Designing a minibinder against a lancelet TNF-family protein

The binder covered a surface built mostly from beta strands, where aromatic and methionine side chains lay among polar and charged ones, with a few loop residues alongside. That surface belonged to tumor necrosis factor ligand superfamily member 13B-like isoform X1 from Branchiostoma lanceolatum.

Target sequence: MDSKSSSTWVHIAAKSDSGDHTVTIERGHGVLADHWKKIRSNKFSLDHGKLEVKEEGDYYIYSQVQYMENEKNAYTTNHTVMVAGKHGGPDHFLTCVHEMYGFPPYKTCFTAGMRKLHKKDVVYLHVPCDGCAISLDHDTTFFGLMKLT

Starting binder, 90 residues: DDDDDDDDDAARRARLMRKAQKKVMKEIQEFDDPKIKLSLVINLLRIYREEAKFAKANGGSASDDDDFDDSMSDEELEREAKRILEAMRR

Predicted starting complex, target first:
């Protein structure tokens, strides 16, 4: 199908410009602004890790983050799907929490839900940890939106 | 009407999600990387499984026009995802 009839769906995958397969999150950089690539759709725009919605509707929103073990310490990590609109700063829409125990050397956290979005709403992931290592492989760390209506 | 709209809303939600997922599964075929395709389909099926279970628990029904088995194990979901992707390549 043509671009006009394509994509009621957008998929955003992690990427690395340096060729590194992981990134370690530092305080204040949990949006991973420079580590995302839009895979599909011209009905959404991606700017510094934040995805702007162009069509109002009900959306299914999904996300996955793969954490890589850097240390053999147990700790809890999470990511949050954030939704920010014209009239308010960001809601914590979905949170995915995971405990890291050192084995296996990675853990994957997937969450999804449905939400009404308005034109110019922005959706993004936030990983609020300091020192967590995140996989930048496109098939392990990603998020996306499927328009339902 | 005196019907409980919450139960009907849960069932309607699951139907809308399944319909949208079927459209997305067709678009997933355009990805080059088979691992990303498989991972996406598995996760979409997992999510629909939970939504269908939720809809049934709240007195709804997912749909009789959808042959999805909401009692599939994770291993069965992976097999179903592979079947879907292979069927769409033909």
């Amino acid at each position: 199908m043509d671009s006009k009839s394509s994509s009621t769906w957008v998929h955003i995958a992690a990427k690395s410009d340096s060729g590194d397969h992981t990134v370690t999150i530092e305080r204040g950089h949990g949006v991973l602004a420079d580590h995302w690539k839009k895979i599909r759709s011209n009905k959404f725009s991606l700017d510094h890790g934040k995805l702007e919605v162009k069509e109002e509707g009900d959306y299914y929103i999904y996300s996955q983050v793969q954490y890589m073990e850097n240390e053999k310490n147990a700790y809890t990590t999470n990511h949050t799907v954030m939704v920010a609109g014209k009239h308010g700063g960001p809601d914590h829409f979905l949170t995915c929490v995971h405990e890291m125990y050192g084995f296996p050397p990675y853990k994957t956290c997937f969450t999804a839900g449905m939400r009404k979005l308005h034109k110019k709403d922005v959706v993004y992931l936030h990983v609020p940890c300091d020192g967590c290592a995140i996989s930048l492989d496109h098939d392990t760390t990603f998020f996306g939106l499927m328009k339902l209506t | 009407d005196d019907d409980d709209d919450d139960d009907d809303d849960a069932a309607r939600r699951a139907r809308l999600m399944r319909k949208a997922q079927k459209k997305v599964m067709k678009e997933i075929q355009e990805f080059d990387d088979p691992k990303i395709k498989l991972s996406l389909v598995i996760n979409l099926l997992r999510i629909y499984r939970e939504e269908a279970k939720f809809a049934k628990a709240n007195g709804g029904s997912a749909s009789d026009d959808d042959d999805f088995d909401d009692s599939m194990s994770d291993e069965e979901l992976e097999r179903e995802a592979k079947r879907i992707l292979e069927a769409m390549r033909r």

Every structure and binding outcome here was computed, and nothing was measured.

At the start, the binder's first helix lay against target Met114, Leu148, Met146 and Trp9. A loop placed binder Phe31 on target Trp9, His11 and Arg40, and the second helix ran from target Asp139 across to Phe110 and Tyr60. Each variant was built on, and compared with, the best design so far, which I call the incumbent.

1. Predicted affinity after A20H stood below that of the starting design. Binder Ala20, in the first helix, had rested against target Leu148, and with histidine there the binder could not be placed reliably. A bulky, polar ring may have been too much for a spot that suited a methyl group. Alanine stayed.

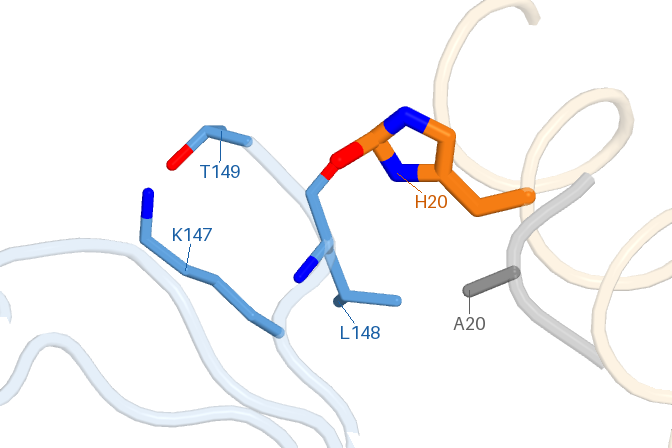
A20H, with the old side chain in gray, the new one in orange, and target Lys147, Leu148 and Thr149 in blue. Each close-up shows one of several predicted models, with close polar atoms joined by dashes; the text counts only contacts that most of the models share.

2. Against the incumbent, the K19L and E27V variant won on predicted affinity. In the first helix, Lys19 had lacked a steady partner, and Leu19 only grazed target Leu148 and Thr149. Val27 gave up the glutamate's salt bridge to target Arg40 but kept Trp9 and added Met146, while binder Glu30 gained hydrogen bonds to target Ser7 and Trp9. Valine plausibly suited that greasy patch, though neither swap was tested alone. Both were carried forward.

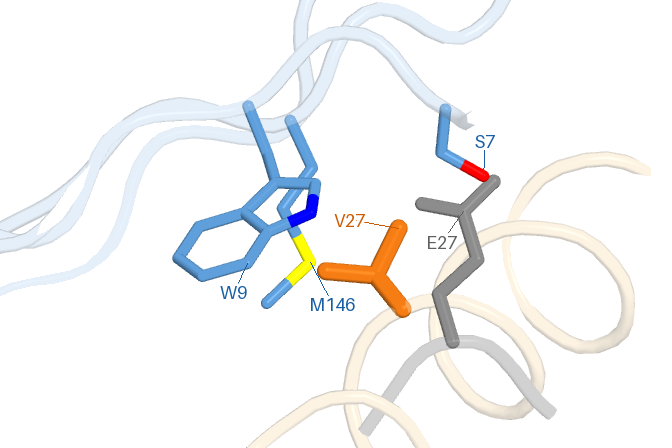
E27V beside target Ser7, Trp9 and Met146, with the old binder laid onto the new pose.

3. In this model, K23M, V24F and I36E appeared to leave the binder far worse at binding the target. Binder Lys23 had touched target Leu148, Val24 had sat on target Tyr60 and Met146, and Ile36 on target His11 and Asp139. No trustworthy arrangement emerged for the variant, so there were no new contacts to show which swap did the damage.

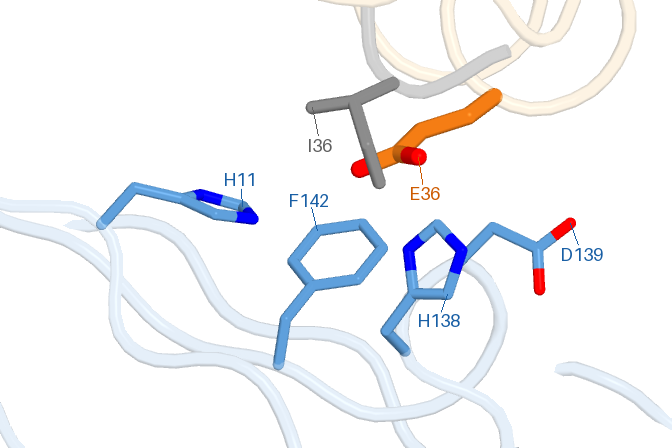
I36E with target His11, His138, Asp139 and Phe142.

4. When it came to I47V, predicted binding got better. Binder Ile47, in the second helix, had contacted target Tyr60, whereas valine reached both Tyr60 and Ala112. Binder Leu44 also settled onto Tyr60, although binder Glu30 lost its hydrogen bond to target Ser7. Trimming one carbon may have let the helix seat more comfortably. This became the incumbent.

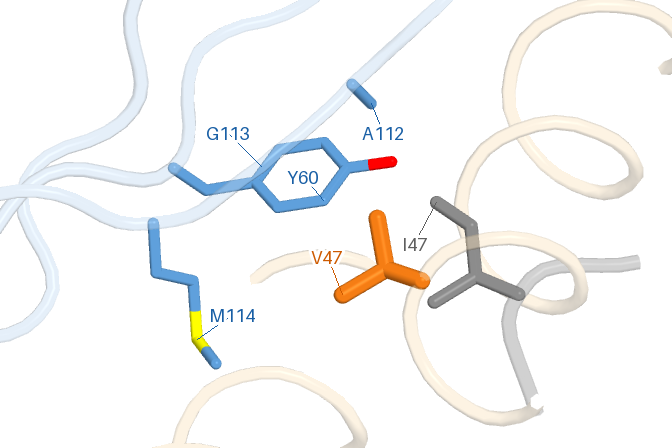
I47V with target Tyr60, Ala112, Gly113 and Met114.

5. Modelled affinity after I42L stood about level with the incumbent's. Either side chain leaned from the second helix onto target Phe110, as seems reasonable for two hydrophobic isomers. Binder Val47 lost touch with target Tyr60 at no evident cost. Isoleucine was retained.

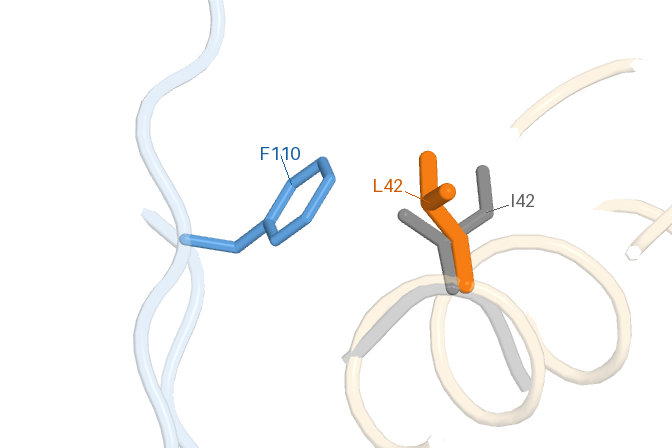
I42L next to target Phe110.

6. Against the incumbent, the F31E, L40Y and E51M variant lost heavily on predicted affinity. Binder Phe31 had covered target Trp9 and His11, with binder Leu40 on target Tyr62 and binder Glu51 on target Met114. The new complex was too uncertain to read. Replacing a ring with a carboxylate beside tryptophan was a plausible cost, but the other swaps could also have contributed.

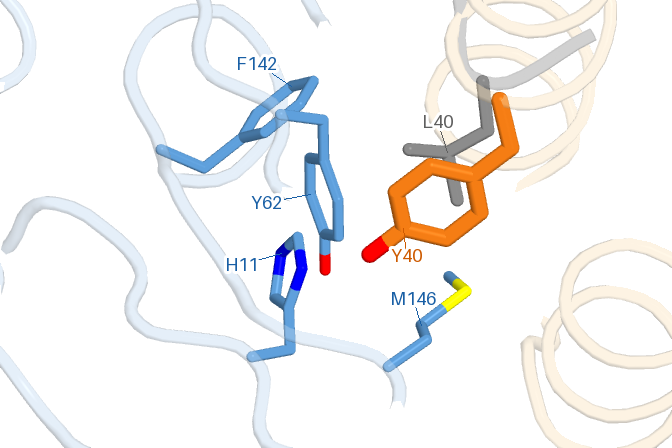
L40Y near target His11, Tyr62, Phe142 and Met146, with the variant laid onto the earlier design's pose.

7. As modelled, I42V, N43K and R46Q left the binder worse at binding. All three second-helix positions had touched target Phe110. Afterward only Lys43 did, and it lacked the asparagine's contact with target Ala112. Binder Arg12 and Leu16 also came away from target Asp58. Thinner coverage of Phe110 and the broken Arg12 salt bridge may have outweighed new hydrogen bonds from binder Glu30 to target Ser7.

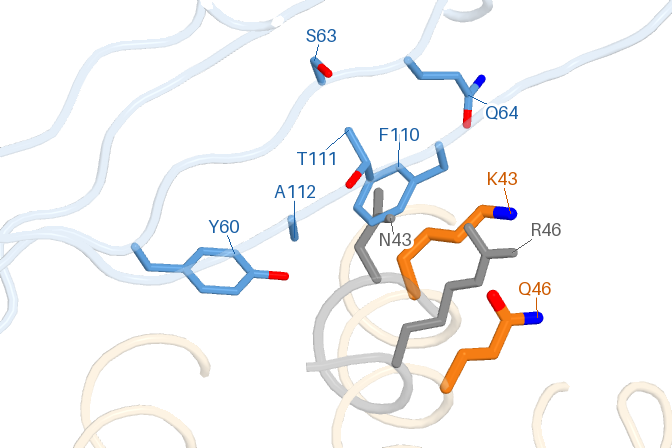
N43K and R46Q with target Tyr60, Gln64, Phe110 and Ala112.

8. With L16E, S39F and N43K, computed binding got much worse. Binder Leu16 had lain against target Asp58 and Met114, Ser39 had hydrogen-bonded to target Gln64, and Asn43 had met target Phe110 and Ala112. The variant found no convincing placement. Glutamate could have repelled Asp58, and phenylalanine could not supply serine's hydrogen bond, but both explanations were inferences.

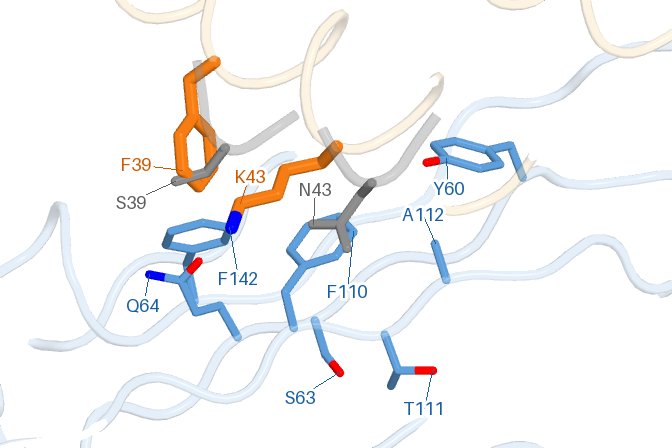
N43K and S39F with target Gln64, Phe110, Ala112 and Phe142.

9. Expected affinity after K23Q and V24I was roughly the incumbent's. Binder Gln23 still touched target Leu148 but lacked the lysine's hydrogen bond to its backbone. Binder Ile24 kept target Tyr60 and traded Met146 for Leu148. Gains elsewhere, including binder Phe31 on target Met146, seemed to offset losses such as the Arg12 salt bridge to target Asp58. Neither swap was kept.

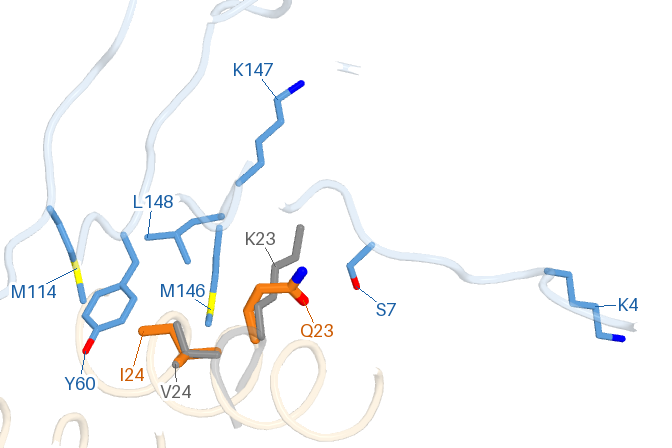
V24I and K23Q with target Tyr60, Met146, Lys147 and Leu148.

10. Against the incumbent, the V24I, I36L and N43F variant lost by a wide margin on computed affinity. Binder Ile24 kept valine's partners, while Leu36 left target Asp139 for target Ile39 and His138. Binder Phe43 kept target Phe110, dropped Ala112 and added Tyr62, Gln64 and Phe142. The whole binder shifted, and its first helix lost contacts with target Asp58 and Leu148. New local packing may have come at the expense of the overall fit.

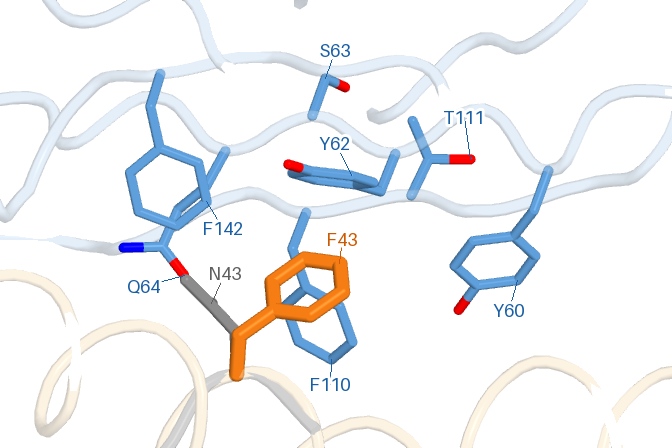
N43F among target Tyr62, Gln64, Phe110 and Phe142, with the old binder laid onto the new pose.

11. In this model, V24F, N43K and L44F appeared to make the binder better at binding. Binder Phe24 lay on target Trp9 and Met146, where valine had met Tyr60 and Met146. Binder Lys43 kept target Phe110, left Ala112 and hydrogen-bonded to Gln64. Binder Phe44 stayed on target Tyr60 without leucine's backbone hydrogen bond, and binder Val47 lost its packing. Larger rings plausibly filled out this aromatic surface. All three swaps were kept. V24F and N43K had each appeared in losing combinations, so their company evidently mattered.

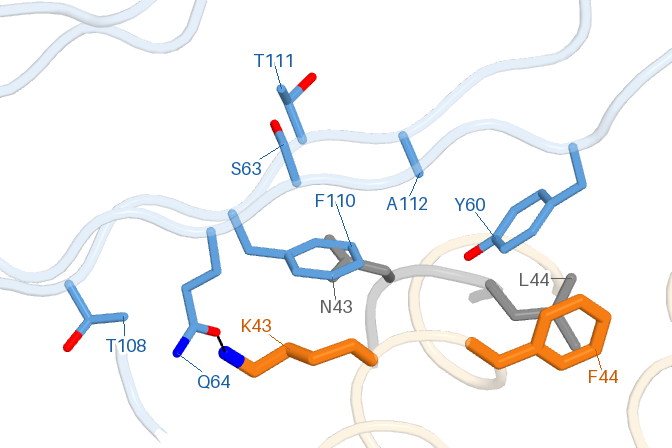
N43K and L44F with target Tyr60, Gln64, Phe110 and Ala112.

12. As for F24Y and I36V, predicted binding got worse. Binder Tyr24 kept target Trp9 and Met146, while the shorter Val36 held target Asp139 but lost His138. A backbone hydrogen bond between binder Glu30 and target Arg40 also went. The cost could have come from a hydroxyl in a nonpolar spot, from reduced packing, or from both.

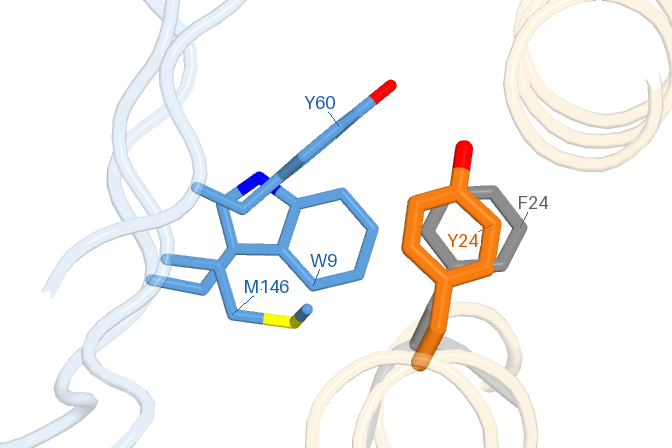
F24Y with target Trp9, Tyr60 and Met146.

13. Predicted affinity after A20E, F31Y and K43E fell far below the incumbent's. Binder Ala20 had faced target Leu148, Phe31 target Trp9 and His11, and Lys43 target Gln64 and Phe110. No dependable complex came out. Two new carboxylates beside hydrophobic side chains were likely suspects, since burying charge is costly, and the tyrosine's effect could not be separated from theirs.

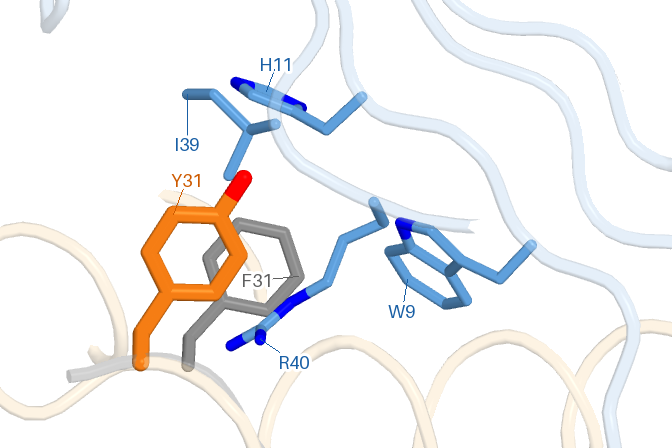
F31Y near target Trp9, His11, Ile39 and Arg40, with the variant laid onto the earlier design's pose.

14. Against the incumbent, the L16N, F31Q and S39N variant lost badly on modelled affinity. Binder Asn16 only brushed target Asp58, Met114 and Leu148, where leucine had packed, and Gln31 likewise made scant contact with target Trp9 and His11. Binder Asn39 turned serine's faint touch on target Gln64 into a hydrogen bond, but binder Arg12 lost its salt bridge. The added bond apparently could not replace two hydrophobic anchors.

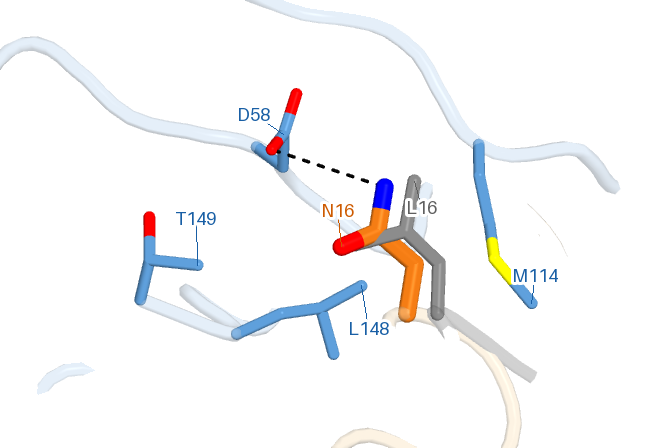
L16N with target Asp58, Met114, Leu148 and Thr149.

15. In the model, E30Y, I36E and G60V left the binder better at binding. Binder Tyr30, near the end of the first helix, lay against target Trp9, where Glu30 had made a backbone hydrogen bond to target Arg40. Binder Glu36 kept target Asp139 but lost His138, and binder loop position 60 had no steady partner either way. Binder Ala20 gained target Tyr60, and Lys23 a hydrogen bond to target Thr8. Aromatic packing on Trp9 may have outweighed putting an acid beside Asp139, though no swap was isolated. All three went forward.

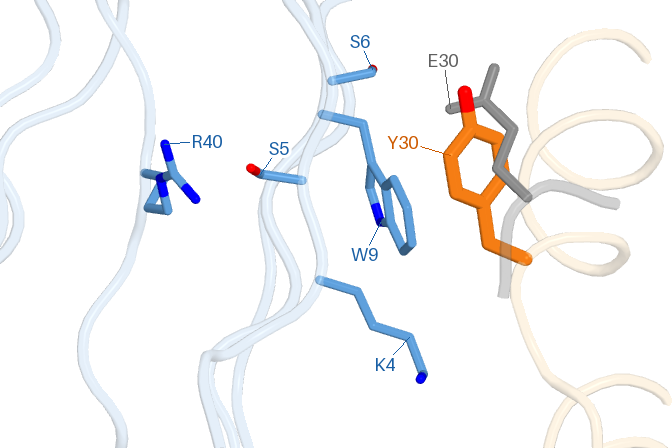
E30Y with target Lys4, Ser5, Ser6, Trp9 and Arg40.

16. When it came to R12K, A20F and Y30E, predicted binding got far worse. Binder Lys12 preserved the salt bridge to target Asp58, and Phe20 kept target Tyr60 while trading Leu148 for Met146. Binder Glu30 still touched target Trp9 and formed a salt bridge with Arg40. These contacts did not explain the drop, although crowding at binder position 20 would fit the histidine and glutamate results.

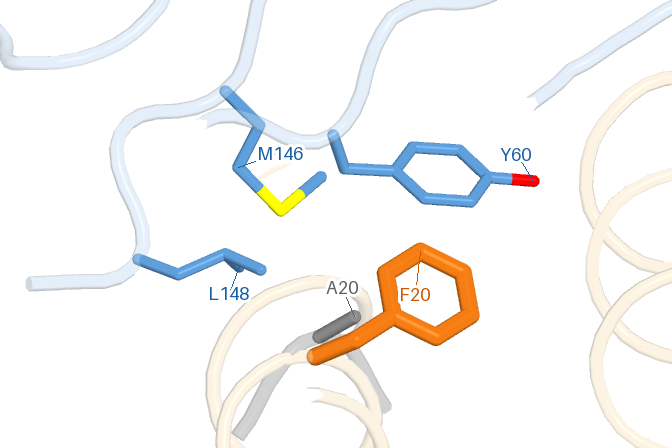
A20F with target Tyr60, Met146 and Leu148.

17. Computed affinity after K43I stood far below the incumbent's. Isoleucine contacted target Gln64, Phe110 and Phe142 but could not make the lysine's hydrogen bond to Gln64. Binder Ala20 came off target Tyr60, and new hydrogen bonds to target His11 and His138 did not compensate. This lone swap suggested that the site favored a flexible chain with a hydrogen-bond donor at its tip over a branched hydrophobe.

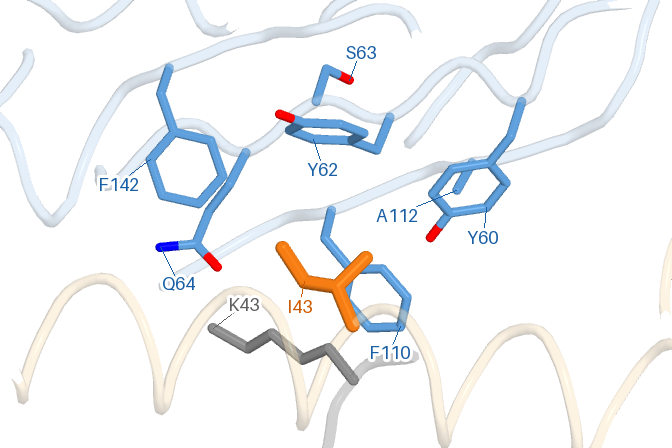
K43I with target Tyr60, Gln64, Phe110 and Phe142.

18. Against the incumbent, the R13K, F31L and E36L variant lost heavily on predicted affinity. Binder Arg13 had only skimmed target Met114, Phe31 had nestled among target Lys4, Trp9 and His11, and Glu36 had met target Asp139. The variant's position on the target was unresolved. Losing the Phe31 ring was a reasonable guess at the cause, but no more than that.

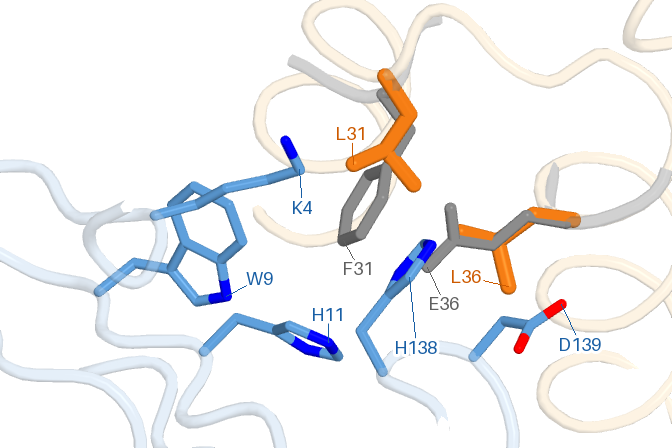
F31L and E36L near target Lys4, Trp9, His11, His138 and Asp139, with the variant laid onto the earlier design's pose.

The best design overall was variant 15, which carried K19L, V24F, E27V, E30Y, I36E, N43K, L44F, I47V and G60V. It was predicted to bind far better than the start, and its interface was modelled with confidence.

Final binder: DDDDDDDDDAARRARLMRLAQKKFMKVIQYFDDPKEKLSLVIKFLRVYREEAKFAKANGVSASDDDDFDDSMSDEELEREAKRILEAMRR

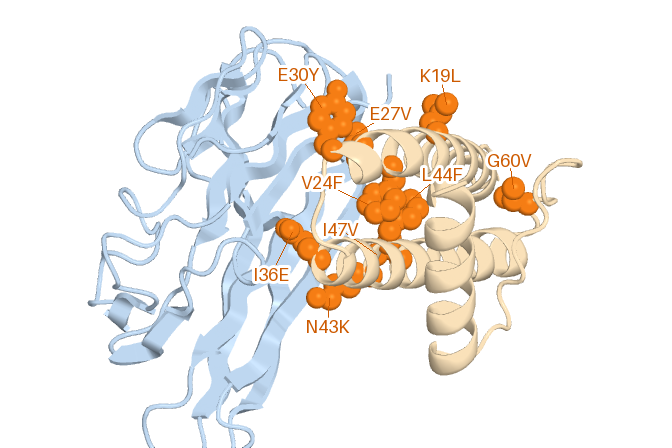
The whole final complex, with the target in pale blue, the binder in pale orange and the side chains that differ from the start as orange spheres.

For this target, the predictions favored hydrophobic and aromatic cover over Trp9 and Met146, supplied by binder Phe24, Val27, Tyr30 and Phe31. Earlier in the first helix, the favored design set binder Leu16 and Met17 on target Met114, a small Ala20 against target Tyr60 and Leu148, and Arg12 in a salt bridge with target Asp58. Binder Lys23 hydrogen-bonded to target Thr8 and the Lys147 backbone. On the second helix, the preferred arrangement had Leu40 on target Phe142, Phe44 on target Tyr60, and Lys43 lying along target Phe110 while donating a hydrogen bond to Gln64.

The clearest things to avoid, each predicted from a lone swap, were histidine at binder position 20 and isoleucine at 43. Combined swaps argued less directly against other large residues at 20, polar or acidic ones at 16, phenylalanine or glutamate at 43, and every replacement tried for Phe31. Extra contacts alone did not guarantee better predicted binding.